This post follows a nanobody against the LUD domain-containing protein from Alteromonadales.

Target sequence: MSSRDQILQALGQITLPDQPLPVIDVEPNTEDLPGQYEASLAKVGGTLVRVTSLDEIQTYLNDRMEEGGQVMSLVEGLTGNRELNEQAHDLRDVDHTLVSAEFAVAENGAVFIKDTVTGHRVAPYITEHLAAVVKADAIYPTMHQAAPAIDLAPGSHGAFIAGPSKTADIEQALVIGAHGASSMTVFLLS

Starting nanobody sequence: QVQLQESGGGLVQAGGSLRLSCAVSGSDFRIESLDWYRQAPGKQRELVASLSSDGDTKYADSVKGRFTITRDNAKNTVYLQMNSLKPEDTAVYYCHAGIRDKYSRNMRIVYWGQGTQVTVSS

A model of the two together, with the target as the first chain:
């Protein structure tokens, strides 16, 4: 018979849980946020590179292009050898994508990337190698502290990305077409 | 491709009710959180109601007892039932969803809806 599964579900409304803890009154540790972020990023398999200028990042991009890579830069002032096609584009050929991140989160190694920065809602998610630029003063200690800083236009989206996809996730992505970068570099610009 | 569709706004007299809907469509995703925000003219966006991943709800003080957030898992839809509406509730209401791709555990996607206008006349 039909389920109204369930009148109980309709009244109690349950989403599938993850495991957030309601620890709103805990004071975050703000000592050396870049160091905290670097440690968290390393735990999830990402790499932090500290830079003081865009030129240092351009050198990274140039090296990837010299190695024969297809490099797409979505950061103003930084140049790759691939462009984003607004009508249709096939990003499966792009080896490296560079994007701006709005901020980073020290506790988990995440960066937040808006879709309006990429101009394409899947671009940073299907590239094999993802690089992100974030300002060194834009690091929040926790996701709770970062939540108010999420600034999305109506009808848009953004993503928290914490390091590269793990090997098991990549194998499932290849079988079923799901996505995630196999490497992730975060440039912390001071 | 995930999309949010808000509906249910409109003009209503004070004391009336509206039910807002936020339908999440697409393939291969899991909804981790859904919130409703509102923004009145000249004001900042404010949280109205939150449904956490473990099923807990939170409400702004100004709407407690009048608004109820619920989810229909079969339809991937979250509702905001708004009763005893006041002119102060007039705003654009936005759905805000946190979504995890079913297969990419390193990534959480946050969506912001287009908004639906609620106008409460006195």
């Amino acid at each position: 018979m039909s389920s109204r599964d369930q009148i109980l579900q309709a009244l109690g409304q349950i989403t599938l849980p993850d495991q957030p803890l309601p620890v709103i009154d805990v004071e975050p540790n703000t000592e050396d946020l870049p160091g905290q972020y670097e440690a968290s990023l390393a735990k999830v398999g990402g790499t932090l590179v500290r830079v003081t200028s865009l030129d240092e990042i351009q050198t990274y991009l140039n090296d990837r292009m010299e190695e024969g890579g297809q490099v797409m830069s979505l950061v103003e002032g930084l140049t790759g050898n691939r462009e984003l096609n607004e009508q249709a584009h096939d990003l499966r050929d792009v080896d490296h994508t560079l994007v701006s991140a709005e901020f980073a989160v020290a506790e988990n190694g995440a960066v937040f990337i808006k879709d309006t920065v990429t101009g394409h809602r899947v671009a940073p998610y299907i590239t094999e190698h993802l690089a992100a630029v974030v300002k060194a003063d834009a690091i929040y200690p926790t996701m709770h502290q970062a939540a108010p800083a999420i600034d999305l236009a109506p009808g848009s989206h953004g993503a928290f990305i914490a390091g590269p996809s793990k090997t098991a996730d990549i194998e499932q992505a290849l079988v079923i077409g799901a996505h995630g970068a196999s490497s992730m570099t975060v440039f912390l610009l001071s | 491709q995930v999309q949010l569709q808000e509906s249910g706004g409109g003009l209503v007299q004070a004391g009336g009710s509206l039910r807002l809907s936020c339908a999440v469509s697409g393939s291969d995703f899991r909804i981790e959180s859904l919130d409703w925000y509102r923004q009145a003219p000249g004001k900042q966006r404010e949280l109205v109601a939150s449904l956490s991943s473990d099923g807990d709800t939170k409400y702004a003080d100004s709407v407690k007892g009048r608004f109820t957030i619920t989810r229909d898992n079969a339809k991937n839809t979250v509702y905001l039932q708004m009763n005893s509406l006041k002119p102060e509730d007039t705003a654009v209401y936005y759905c805000h969803a946190g979504i995890r791709d079913k297969y990419s555990r390193n990534m959480r996607i946050v969506y912001w809806g287009q908004g639906t206008q609620v106008t409460v006349s006195s």

Everything said here about binding rests on computed interface scores rather than laboratory measurements, and the structures are modelled too.

## Step 1: Y103V

Residues are numbered sequentially along each chain. The first substitution, Y103V, falls in CDR3 of the binder, where Tyr103 rests against the target's Ile176. Predicted affinity decreases sharply, and the starting design remains the incumbent. The model no longer settles on a trustworthy placement, so there are no new contacts to read. Valine is much smaller than tyrosine, and lost contact area may be part of the reason.

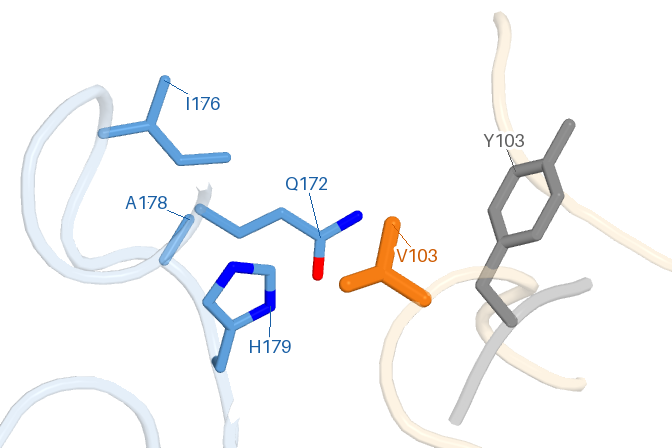
Y103V in close-up, with the old side chain in gray, the new one in orange and target residues Gln172, Ile176, Ala178 and His179 in blue. Only one of the repeated predictions is pictured each time, with dashes for its possible hydrogen bonds; a bond that most other predictions lack is treated as absent in the text.

## Step 2: I31R

This substitution is in CDR1, where the binder's Ile31 makes no lasting contact with the target. I31R brings a large drop in predicted affinity, and the incumbent is unchanged. Again the modelled complex is too uncertain to interpret. Arginine swaps an apolar side chain for a long, charged one, which may be poorly tolerated here, but no contact shows how.

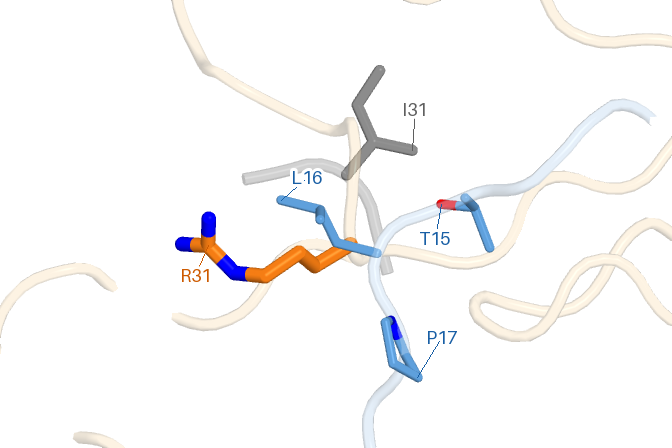
I31R laid onto the earlier design's pose, near target residues Thr15, Leu16 and Pro17.

## Step 3: G55A/N106S

Two substitutions arrive together. Gly55, in CDR2, has no steady contact with the target. Asn106, in CDR3, shares a backbone hydrogen bond with the target's Ala162, and its side chain bonds to the backbone of Gly163. With both changed, predicted affinity decreases, and the incumbent stays. No reliable pose emerges. Serine is shorter than asparagine and may not reach the same partner, though the pair cannot be separated.

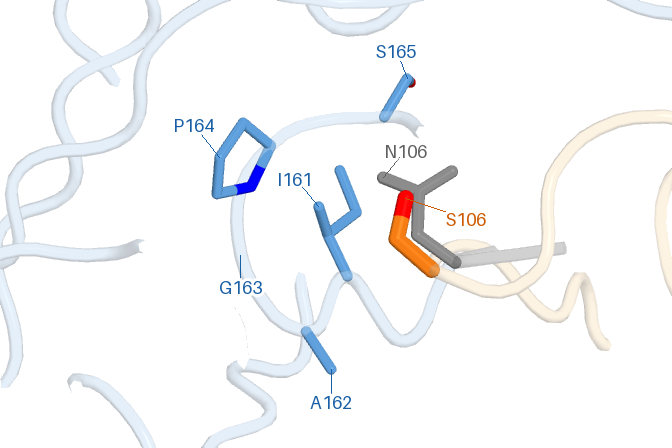
N106S in close-up, with target residues Ile161, Ala162, Gly163, Pro164 and Ser165.

## Step 4: R105P/M107I/R108L

Three CDR3 residues change at once. Arg105 only grazes the target's Asp169, Met107 sits against Tyr125 and Ile161, and Arg108 contributes a backbone hydrogen bond with Phe160. Predicted affinity increases by a large margin, so all three substitutions are carried forward in a new incumbent.

The binder shifts in the model. Pro105 now meets the target's Leu11, Ile107 keeps Ile161, and Leu108 adds contact with Leu16 and Phe160 while retaining its backbone bond. Hydrogen bonds from the binder's Gln1 and Arg45 disappear. A likely reason for the gain is that apolar side chains suit this greasy stretch better than arginine, but the three shares are unknown.

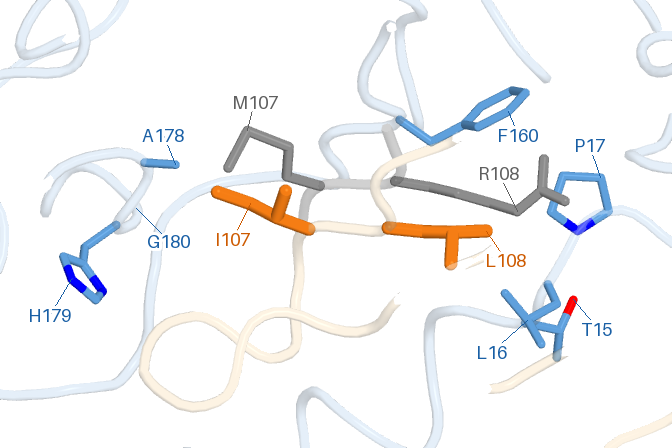
M107I and R108L in close-up, with target residues including Leu16, Phe160 and His179.

## Step 5: P105W

The newly placed Pro105, in contact with the target's Leu11, is replaced by tryptophan. Predicted affinity barely moves, and the incumbent keeps proline. Trp105 turns to Lys166, touching it and hydrogen-bonding to its backbone, while the binder's Asn106 gains a bond to the backbone of Pro164. These new contacts may simply make up for the lost one at Leu11.

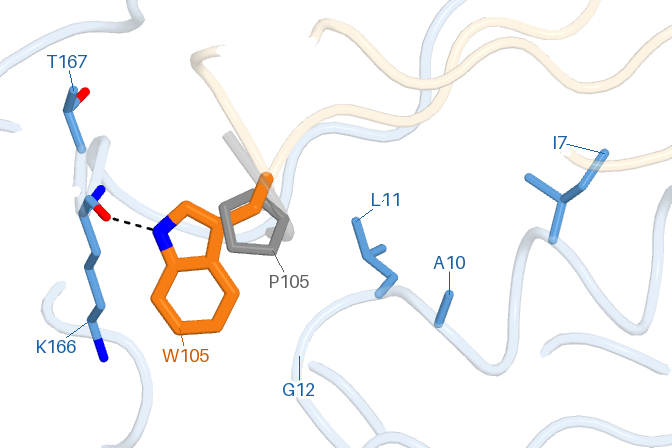
P105W in close-up, with target residues including Leu11, Gly12, Lys166 and Thr167.

## Step 6: S104R/Y111Q

Both substitutions are in CDR3. Ser104 brushes the target's Ser165, His179 and Gly180, while Tyr111 lies against His157. Together they leave predicted affinity essentially level, and neither is carried forward. Arg104 contacts His179 and bonds to its backbone; Gln111 stays on His157 and bonds to the backbone of Ser156. Both new side chains are polar and find polar partners, yet the extra bonds bring no predicted benefit, a reminder that counting hydrogen bonds is not enough.

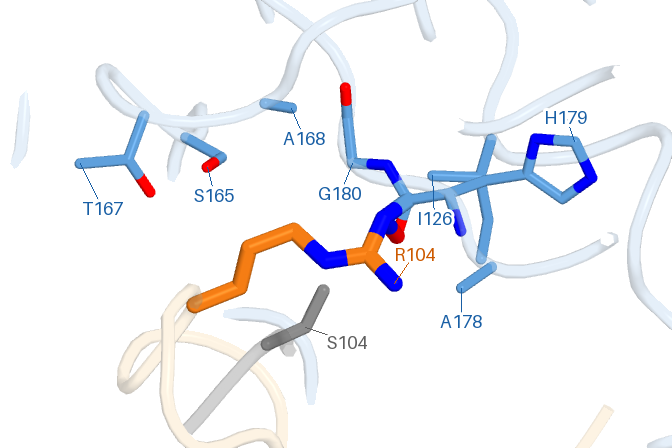
S104R in close-up, with target residues including Ser165, Ala178, His179 and Gly180.

## Step 7: S33L/I99P/V110P

This step joins one CDR1 substitution to two in CDR3. Ser33 just reaches the target's Leu16, and Ile99 has no steady contact. Val110 sits against Leu152 and Phe160 and shares a backbone hydrogen bond with Gly158. Predicted affinity falls steeply, and the incumbent holds.

The binder adopts a different pose. Leu33 and Pro99 make no lasting contact, while Pro110 touches Phe112 and Phe160 without the backbone bond to Gly158. Losing that bond may contribute, though three changes together leave the cause open.

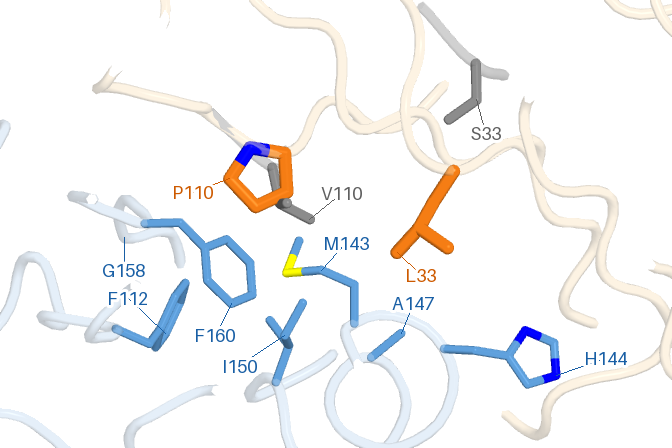
S33L and V110P in close-up, with target residues including Phe112, Ile150, Gly158 and Phe160.

## Step 8: G98K/V110T

Here Gly98, which lightly meets the target's Leu16, becomes lysine, and Val110, with its contacts to Leu152 and Phe160 and its backbone bond with Gly158, becomes threonine. The result is another large decrease in predicted affinity, with no change of incumbent. The pose cannot be trusted, so contacts offer no explanation. Both substitutions add polarity beside apolar target residues, a plausible but unproven reason.

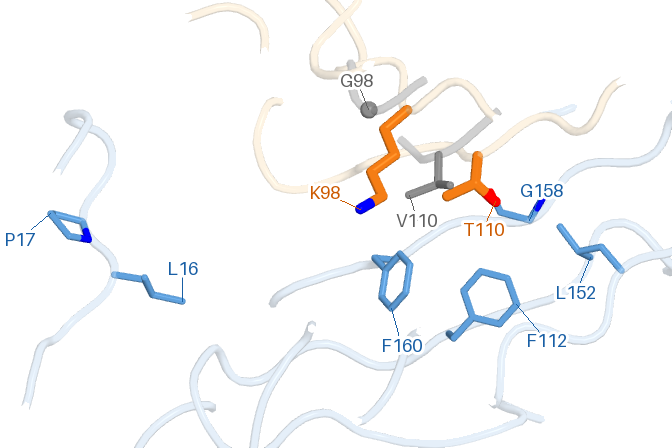
G98K and V110T in close-up, with target residues including Leu16, Leu152, Gly158 and Phe160.

## Step 9: Y111L

Tyr111, near the end of CDR3, leans on the target's His157. Changing it to leucine leaves predicted affinity about where it was, and the incumbent retains tyrosine. Leu111 still contacts His157 despite a shift in the pose. An aromatic ring therefore seems unnecessary here; a side chain that covers the histidine may be enough.

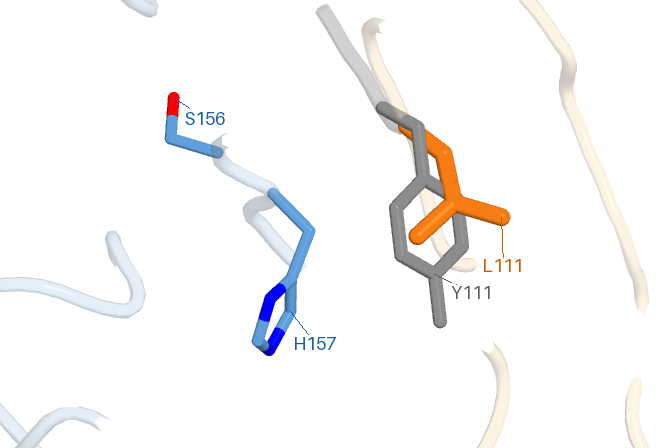
Y111L in close-up, with target residues Ser156 and His157.

## Step 10: L108N/I109L

Leu108 lies against the target's Leu16 and Phe160 and has a backbone bond with Phe160; its neighbor Ile109 touches His157. When they become asparagine and leucine, predicted affinity drops heavily, and the incumbent survives. Asn108 keeps only the backbone bond, and Leu109 moves to Arg121, Val122 and Ala159. Polar asparagine is a poor match for Leu16 and Phe160, which probably hurts, but the share due to I109L is unresolved.

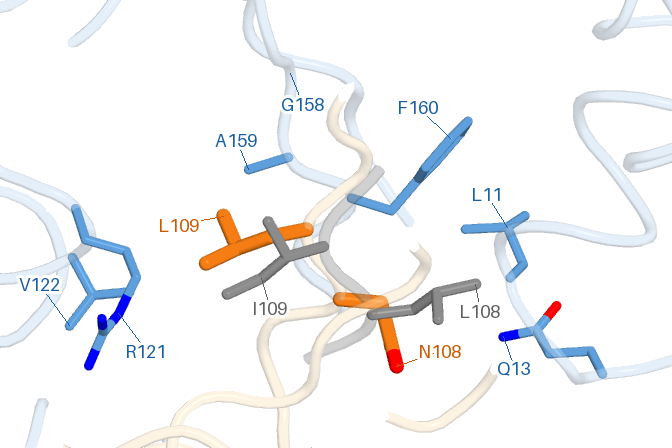
L108N and I109L in close-up, with target residues including Arg121, Val122, Ala159 and Phe160.

## Step 11: G98Y

Gly98, at the start of CDR3, has only a slight contact with the target's Leu16. With tyrosine there instead, predicted affinity increases, and G98Y joins the incumbent. Tyr98 rests on Ala10 and Leu11. As the pose shifts, the binder's Asp28 gains contact and a hydrogen bond with His179, Asn106 bonds to the backbone of Pro164, and Trp112 loses Pro154. The likeliest reason is that a large aromatic side chain covers apolar surface that glycine, with no side chain, cannot.

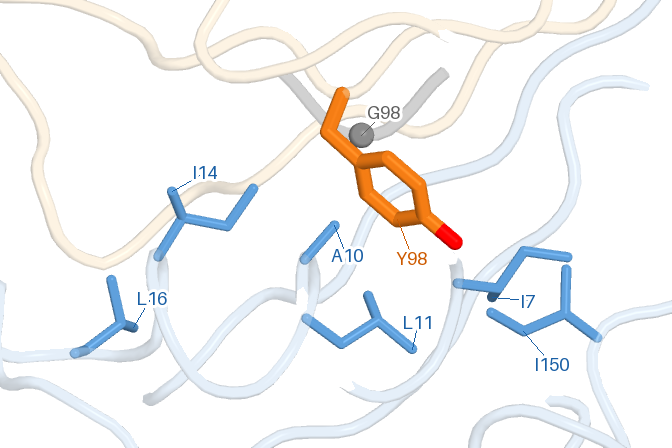
G98Y in close-up, with target residues including Ala10, Leu11, Ile14 and Leu16.

## Step 12: S33I

Ser33, in CDR1, now grazes the target's Ala10. S33I on its own produces no real change in predicted affinity, and serine stays in the incumbent. Ile33 holds no steady contact as the pose shifts. The serine contributed little contact to begin with, which fits the flat result.

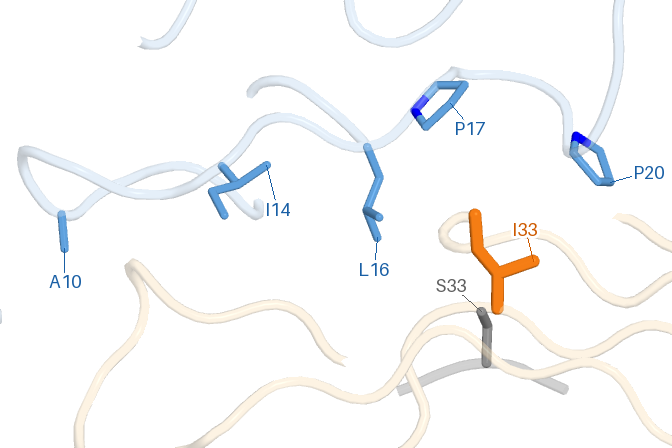
S33I in close-up, with target residues including Ala10, Ile14, Leu16 and Pro17.

## Step 13: K58D/Y103I

Lys58, in CDR2, touches the target's Met1. Tyr103, in CDR3, rests on Gln172 and His179 in this incumbent. With both substituted, predicted affinity increases, and K58D/Y103I is carried forward.

The contacts do not explain it well. Asp58 has no steady contact, and Ile103 only skims Thr167, Gln172, Ala178 and His179. Asp28 loses its hydrogen bond to His179, while Asn106 gains contact with Gly12. The benefit cannot be assigned to either substitution.

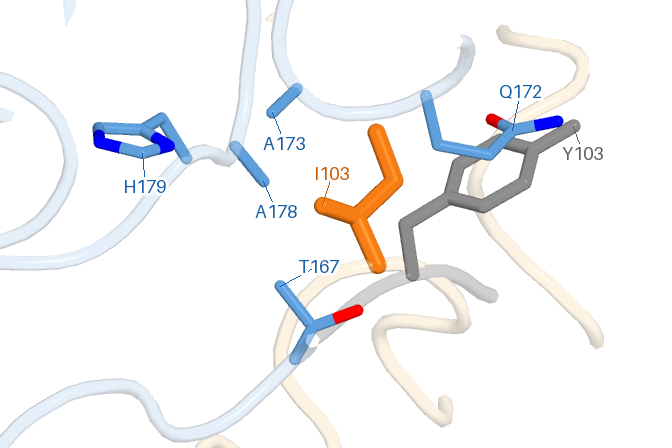
Y103I in close-up, with target residues including Thr167, Gln172, Ala178 and His179.

## Step 14: S53R

Ser53, in CDR2, lightly meets the target's Leu16 and Asp18. Its replacement by arginine makes no meaningful difference to predicted affinity, so the incumbent keeps serine. Opposite charges might suggest a new attraction to Asp18, but Arg53 finds no steady contact. The binder's Asp54 instead ends up near Asp18, a like-charge pairing, and Asn106 loses Gly12. Those small costs may offset anything arginine offers.

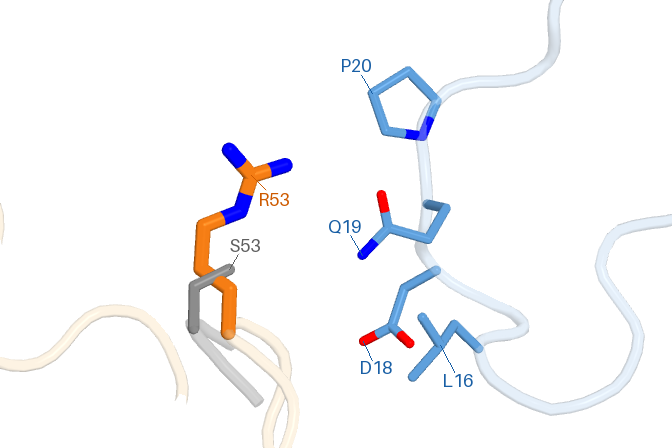
S53R in close-up, with target residues Leu16, Asp18, Gln19 and Pro20.

## Step 15: F29L/S53R/L108I

Three loops change together. Phe29, in CDR1, has no steady target contact; Ser53, in CDR2, skims Leu16 and Asp18; and Leu108, in CDR3, sits against Ile14 and Leu16 with a backbone bond to Phe160. Predicted affinity decreases, leaving the incumbent in place. Leu29 just reaches Ile176, Arg53 has no lasting contact, and Ile108 keeps only the backbone bond. Contacts from the binder's Glu32, Tyr98 and Arg100 also vanish. Lost apolar contact around Leu16 is a reasonable suspect, but the steps' changes are entangled.

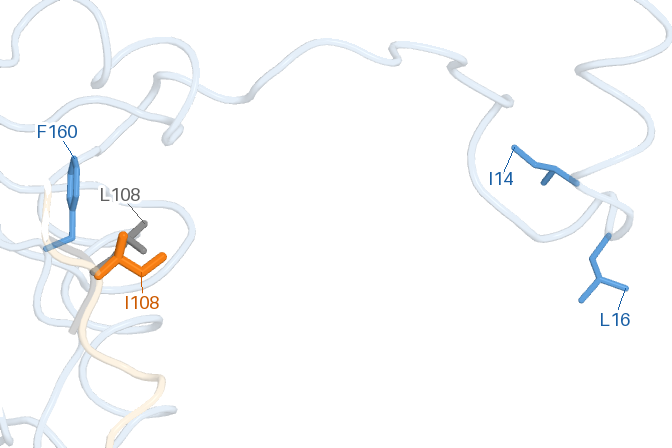
L108I in close-up, with target residues Ile14, Leu16 and Phe160.

## Step 16: V110H

Val110 is in contact with the target's Phe112, Ile150, Leu152 and Phe160, and shares a backbone hydrogen bond with Gly158. V110H, tested alone, causes a large decrease in predicted affinity, and the incumbent is retained. His110 merely brushes Phe112, Ile150 and Phe160, and the backbone bond is gone. The binder's Asp35 and Tyr37 pick up hydrogen bonds at His144, without rescuing the prediction. A bulkier, more polar side chain probably suits this apolar pocket poorly.

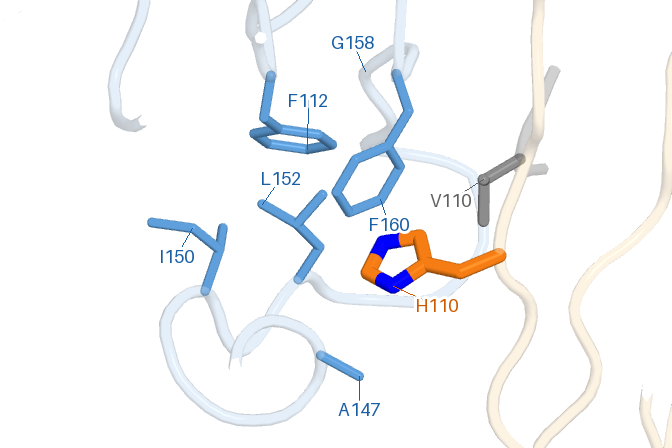
V110H in close-up, with target residues including Phe112, Ile150, Leu152 and Phe160.

## Step 17: L108F

Leu108 again starts from its contacts with the target's Ile14 and Leu16 and its backbone bond with Phe160. With phenylalanine in its place, predicted affinity decreases, and the incumbent stands. Phe108 keeps the backbone bond and Ile14 but trades Leu16 for Leu11. Glu32 and Tyr98 also lose Leu16, and Arg100 loses Gln13. Phenylalanine is apolar too, so its greater size may be what disturbs the fit.

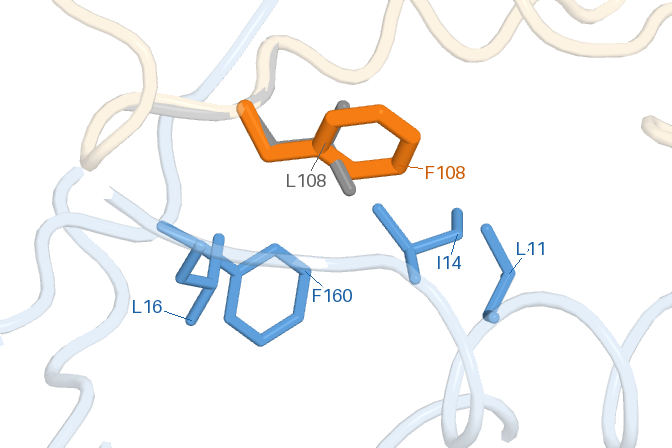
L108F in close-up, with target residues Leu11, Ile14, Leu16 and Phe160.

## The design that remains

The overall best is the design from step 13, which carries K58D/G98Y/Y103I/R105P/M107I/R108L relative to the start. Its predicted affinity is far higher than the starting nanobody's, and its modelled interface is confident.

Final nanobody sequence: QVQLQESGGGLVQAGGSLRLSCAVSGSDFRIESLDWYRQAPGKQRELVASLSSDGDTDYADSVKGRFTITRDNAKNTVYLQMNSLKPEDTAVYYCHAYIRDKISPNILIVYWGQGTQVTVSS

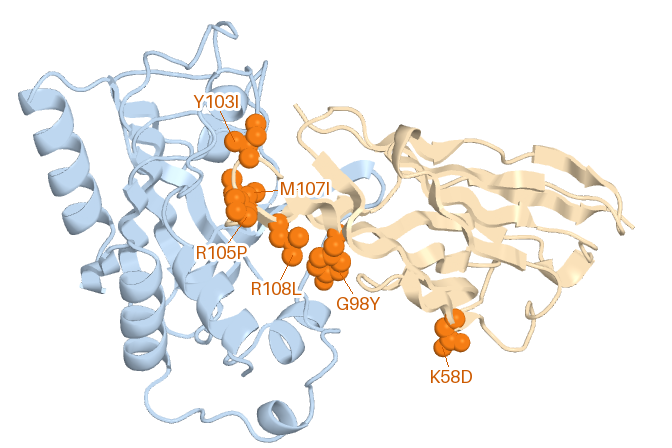
The whole final complex, with the target in pale blue, the binder in pale orange and the side chains that differ from the start as orange spheres.

## What this target wants from a binder

The predictions favor a CDR3 that lines up with the target through backbone hydrogen bonds and places apolar side chains along it. Position 110 is the most demanding: valine fits among Phe112, Ile150, Leu152 and Phe160. Histidine alone costs a great deal, and proline and threonine appear only in combinations that fare just as badly.

At position 108, leucine is favored, facing Ile14 and Leu16. Phenylalanine alone lowers the prediction, while isoleucine and asparagine do so alongside other changes. Position 98 favors tyrosine over glycine, to cover nearby apolar surface; lysine was tried only together with V110T.

Asparagine at 106 bonds to the target through both backbone and side chain, so it looks worth keeping, although serine was tested only with G55A. Isoleucine at 107 meets Ile161, but its benefit is tied to R105P and R108L. At 103, isoleucine succeeds only alongside K58D in a later design, whereas valine fails in the starting one, so no simple rule follows.

Other places are forgiving. Proline and tryptophan at 105 are predicted to perform alike, as are tyrosine and leucine at 111, and isoleucine at 33 or arginine at 53 changes little. What the predictions advise against is arginine at 31, polar or bulky replacements at 110, and trusting extra hydrogen bonds to make up for a poor apolar fit.